# Molecular recognition of a DinB-like protein by a minibinder

The target is a DinB-like domain-containing protein from Armatimonadota. Its binding site spans a helical surface, adjoining loops and short strands, and mixes hydrophobic patches with hydrogen-bonding groups.

Target sequence: MSCDFAASYALCRGRFDQELADLTDAQMQWRMYPGSLSIGEMALHLAGVEIWFIHQMNGQPIPAEYQLLVSCATEGVVNDNPFPIPTPEITAAKVKEALATARGLVDPVVSNPTDAQRAATIQSALGPIIDGTGALARIAFHPGYHHGQAYQMRMHPDFPA

Starting minibinder, 80 residues: GDEVFEAIDNMLNVPAAFALSYFYQVIQYIRIHPDPEIRERALDALEEILKDEEVSPKFSPKALAIALNTVEEWKKILSQ

The binder's second helix lies across target Trp52, Thr74 and Glu75. The loop before it reaches target Leu68, Asn81 and Pro84, while the fourth helix covers the strands at target Thr121 and Ile129. All structures and binding effects described here are computational estimates that experiments would have to confirm.

## The second helix and its leading loop

Trial 1 changes isoleucine 32 to leucine, and the design is predicted to bind more tightly. Near the end of the second helix, Ile32 touches target Gly59 and Pro61. Leucine also reaches target Gln60, perhaps because it branches farther from the backbone. Hydrogen bonds appear from binder Tyr24 to the target Ala125 backbone and from binder Arg31 to target Gln56, although binder Trp74 loses its packing against target Gln123. This variant becomes the working design.

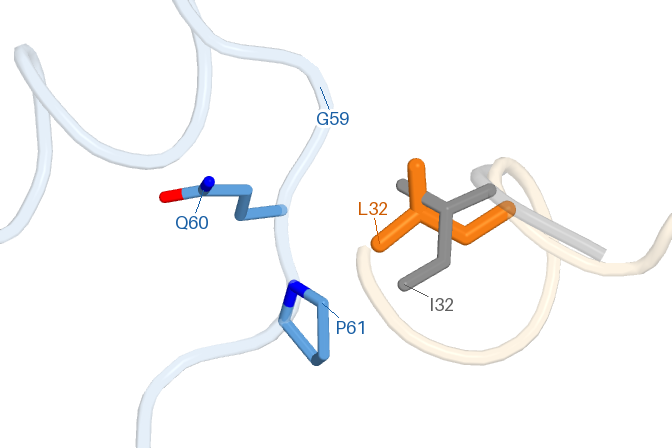
Isoleucine 32 (old side chain, gray) to leucine (new, orange), with target Gly59, Gln60 and Pro61 in blue. Dashes in these pictures mark polar contacts in a single prediction; the text counts only contacts that most of the models share.

Trial 2 combines phenylalanine 18 to glycine, leucine 32 back to isoleucine and glutamate 47 to glutamine, and ranks far worse than the working design. Glycine gains a backbone hydrogen bond to target Glu75 but lacks the ring that covered target Leu68, Ser71 and Pro84. Isoleucine gives up target Gln60, and position 47, on the third helix, has no lasting target contact. The missing ring is a likely cause, though it is not isolated here.

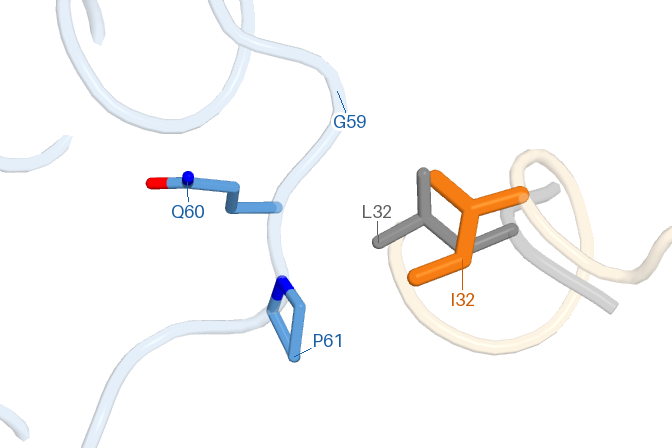
Leucine 32 to isoleucine, beside target Gly59, Gln60 and Pro61.

Trial 3 changes alanine 16 to threonine, serine 21 to asparagine and isoleucine 66 to glutamine. Predicted binding is much weaker. Binder Thr16 makes a backbone hydrogen bond to target Asn81, and position 66 still only grazes the target. Asn21 gains hydrogen bonds to target Thr74 and the target Val70 backbone but loses serine's side-chain bond to target Glu75. Binder Tyr24 also loses its bond to target Ala125, suggesting that the new interactions come at the expense of the existing fit.

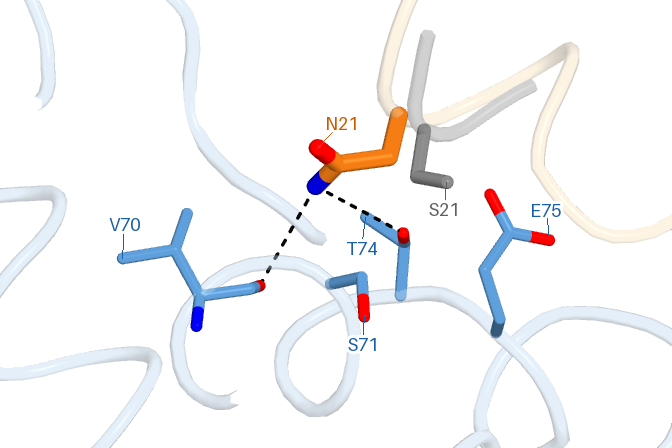
Serine 21 to asparagine, among target Val70, Ser71, Thr74 and Glu75.

## The fourth helix and the target strands

Trial 4, glutamate 73 to glutamine, ranks about the same. Both side chains rest against target Ile129, so their similar shape seems to matter more than their charge. The working design keeps glutamate.

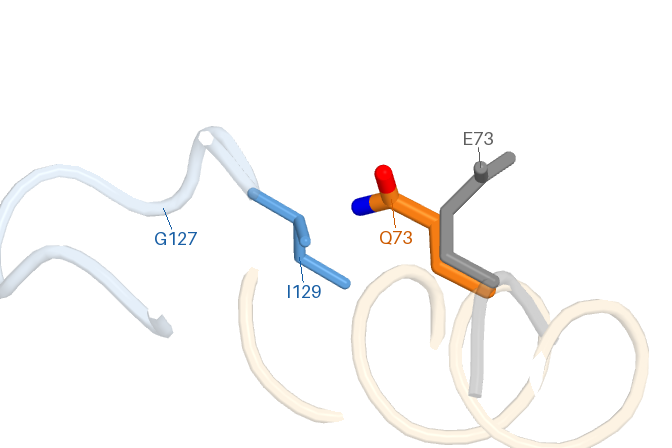
Glutamate 73 to glutamine, near target Gly127 and Ile129.

## Along the second helix

In trial 5, alanine 19 to serine ranks far worse. At the start of the helix, alanine just brushes target Glu75, whereas serine sits against it. Binder Ser21 loses its side-chain hydrogen bond to that glutamate, and binder Phe18 leaves target Ser71 and Pro84 while gaining a backbone bond to target Asn81. The cost may lie in these disturbed neighbours more than in serine itself.

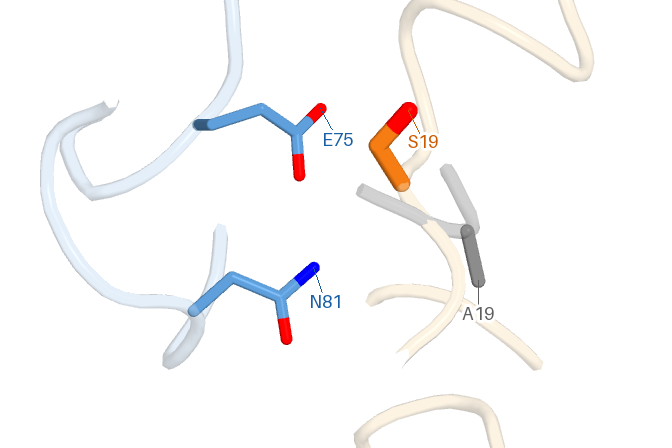
Alanine 19 to serine, with target Glu75 and Asn81.

Trial 6 changes arginine 31 to methionine, and the variant is predicted to bind much more weakly. Arginine donates hydrogen bonds to target Gln56 and the target Thr121 backbone, bridging a helix and a strand. Methionine's side chain cannot do this, which plausibly explains the result, although the variant has no reliable placement on the target.

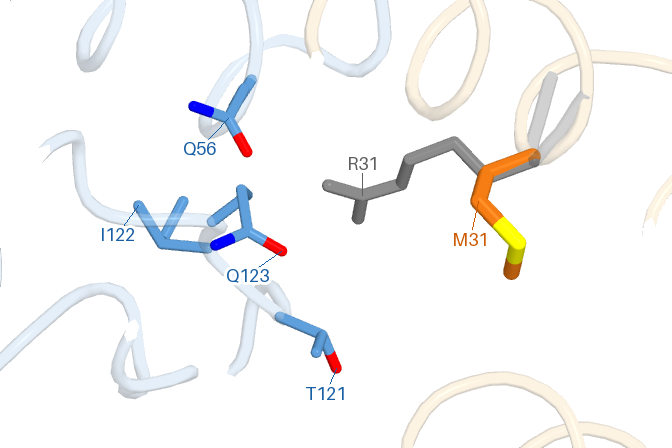
Arginine 31 to methionine, overlaid on the earlier design's pose, with target Gln56 and Thr121.

Trial 7 brings together phenylalanine 18 to arginine, tyrosine 24 to phenylalanine and arginine 31 to tyrosine. It ranks far worse. The mutations put a charge where a ring met target Leu68, remove the hydroxyl near target Ala125 and replace the bridging arginine. The modelled complex is too uncertain to show which matters most.

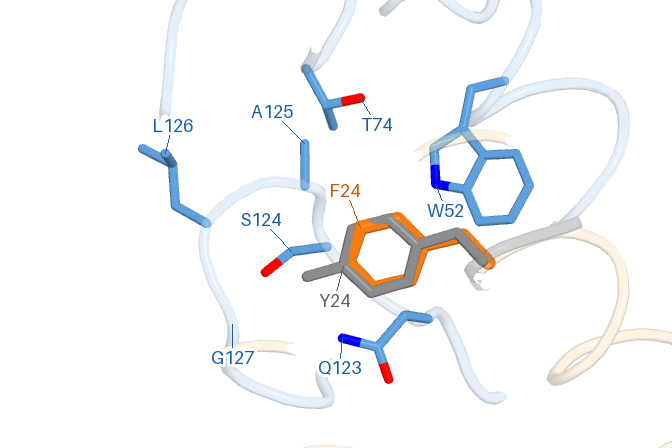
Tyrosine 24 to phenylalanine, with target Trp52, Thr74, Gln123 and Ala125.

With glutamine 25 to isoleucine, trial 8 gives much weaker predicted binding. Glutamine lies against target Ile62. Isoleucine meets target Gln67 instead, and binder Tyr24 loses its hydrogen bond to target Ala125. Although more hydrophobic, the shorter, branched side chain may have the wrong shape for this spot.

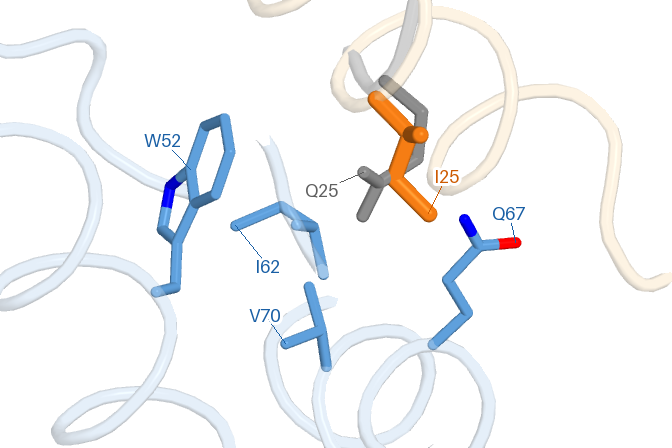
Glutamine 25 to isoleucine, with target Trp52, Ile62, Gln67 and Val70.

Trial 9, glutamine 28 to phenylalanine, ranks far worse. Glutamine contacts target Trp52 and Gln56, but the ring settles on the target loop from Gly59 to Pro61. Binder Leu32 loses most of its hold there, and binder Glu73 parts from target Ile129. The bulky ring appears to compete with Leu32 for the same surface.

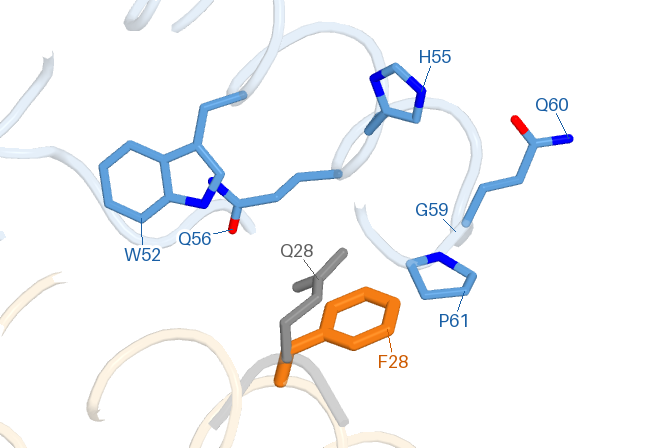
Glutamine 28 to phenylalanine, with target Trp52, Gln56 and Gly59 through Pro61.

## The binder loop and the centre of the site

Trial 10 changes alanine 17 to isoleucine, phenylalanine 18 to aspartate and threonine 70 to serine, and is predicted to weaken binding greatly. No dependable bound arrangement emerges. In the working design, Ala17 bonds through its backbone to target Asn81, and Thr70 is only marginally in contact. Aspartate is the natural suspect, since it would bring a negative charge to a largely nonpolar patch near target Glu75, but the effects cannot be separated.

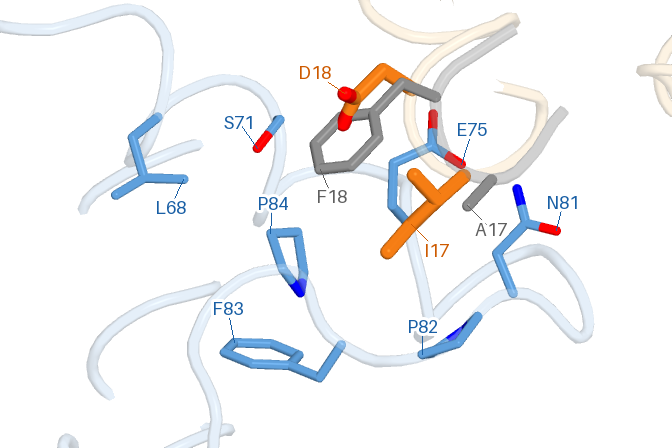
Alanine 17 to isoleucine and phenylalanine 18 to aspartate, with target Leu68, Glu75, Asn81 and Pro84.

Trial 11 makes the single mutation phenylalanine 18 to arginine and ranks far worse. Arginine only skims target Leu68, Ser71 and Pro84, where the ring fitted closely. Binder Ala17 gains contact with target Pro82, while binder Ile77 loses target Thr121. A flexible, charged chain seems a poor substitute for a flat hydrophobic face.

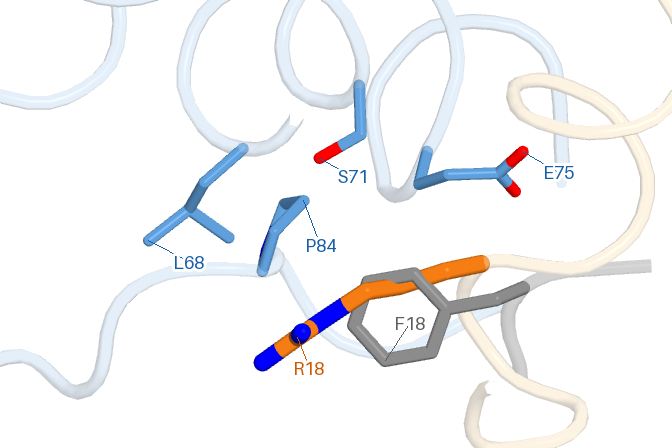
Phenylalanine 18 to arginine, with target Leu68, Ser71, Glu75 and Pro84.

In trial 12, alanine 17 to lysine, tyrosine 24 to valine and glutamine 25 to arginine yield a design expected to bind much more weakly. Its position on the target is unresolved. Valine is probably too small to span target Trp52, Thr74, Gln123 and Ala125 as tyrosine does, and the long, charged replacements may add to the penalty.

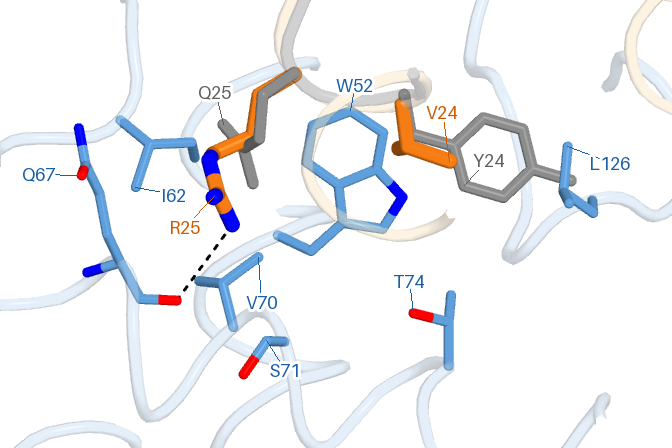
Tyrosine 24 to valine and glutamine 25 to arginine, with target Trp52, Ile62, Gln67 and Thr74.

Trial 13 combines alanine 17 to serine, alanine 19 to serine and glutamine 28 to leucine, and ranks better. Leu28 keeps the contact with target Trp52 and exchanges target Gln56 for Ile62, a sensible hydrophobic match that leaves binder Leu32 in place. Both serines touch the target only lightly, and position 17 loses its backbone bond to target Asn81. Leucine may supply the gain, but no variant tests it alone. Ser19 no longer disturbs its neighbours as in trial 5, so its effect appears to depend on context. All three mutations enter the working design.

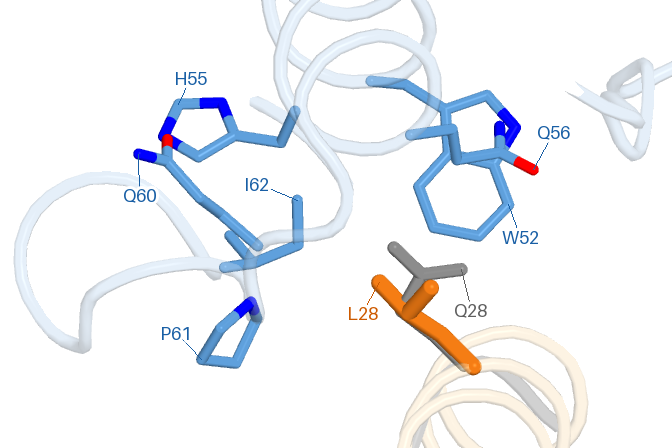
Glutamine 28 to leucine, with target Trp52, Gln56 and Ile62.

Trial 14 changes tyrosine 22 to lysine, tyrosine 24 to phenylalanine and isoleucine 49 to lysine. It is predicted to bind more weakly than the updated working design. Positions 22 and 49 make no persistent target contact before or after. Phe24 preserves the ring's packing but loses the hydrogen bond to the target Ala125 backbone, and binder Phe18 slips from target Leu68 and Ser71. The hydroxyl probably matters, though the lysines could act indirectly.

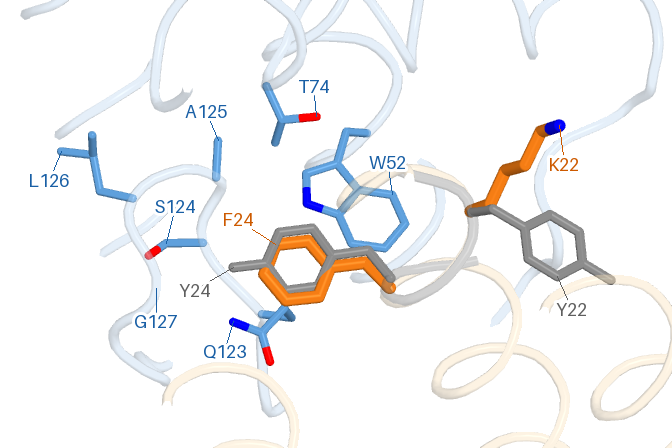
Tyrosine 24 to phenylalanine and tyrosine 22 to lysine, with target Trp52, Thr74, Gln123 and Ala125.

Trial 15, phenylalanine 18 to glutamine, ranks far worse. Glutamine touches and hydrogen-bonds to target Ser71 but abandons target Leu68 and Pro84. Binder Ser21 switches its side-chain bond from target Glu75 to Ser71, and binder Leu28 loses target Ile62. New polar bonds apparently do not repay the lost hydrophobic contact.

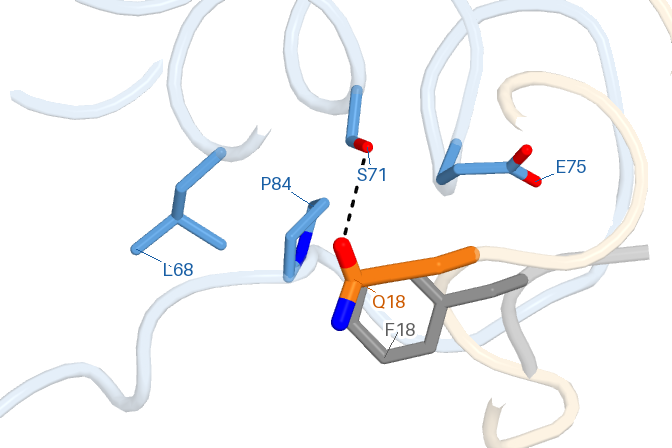
Phenylalanine 18 to glutamine, with target Leu68, Ser71, Glu75 and Pro84.

## The interface as a whole

The best design comes from trial 13 and differs from the start by Ser17, Ser19, Leu28 and Leu32. It ranks far better than the starting design, and its interface is predicted with confidence.

Final sequence: GDEVFEAIDNMLNVPASFSLSYFYQVILYIRLHPDPEIRERALDALEEILKDEEVSPKFSPKALAIALNTVEEWKKILSQ

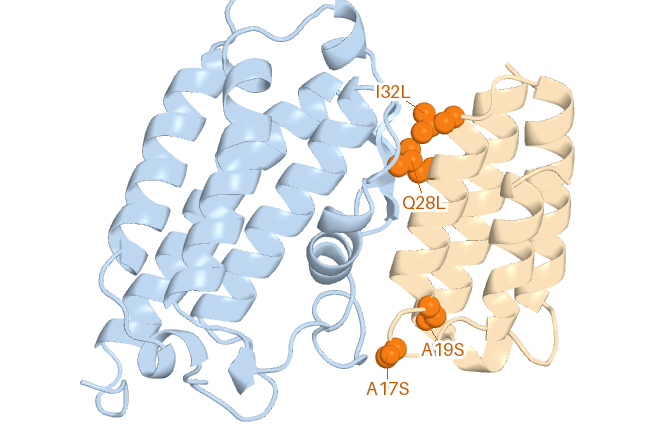
The final complex, with the target pale blue, the binder pale orange and side chains that differ from the start as orange spheres.

The predictions favor hydrophobic side chains of well-matched shape: phenylalanine at binder position 18 for target Leu68 and Pro84, leucine at 32 for the loop around target Pro61 and, in company with serines at 17 and 19, leucine at 28 for target Trp52 and Ile62. They also favor specific hydrogen-bond donors, with Ser21 facing target Glu75, Tyr24 reaching the target Ala125 backbone and Arg31 bridging target Gln56 and Thr121. Binder Trp74 and Ile77 cover the target strands, though alternatives are untested, and position 73 accepts either glutamate or glutamine.

The predictions disfavor glycine or polar side chains at 18, isoleucine in place of Gln25, a phenyl ring at 28 and combinations that remove the Tyr24 hydroxyl, as well as loss of Arg31. A new contact appears most useful when it leaves the neighbouring ones intact.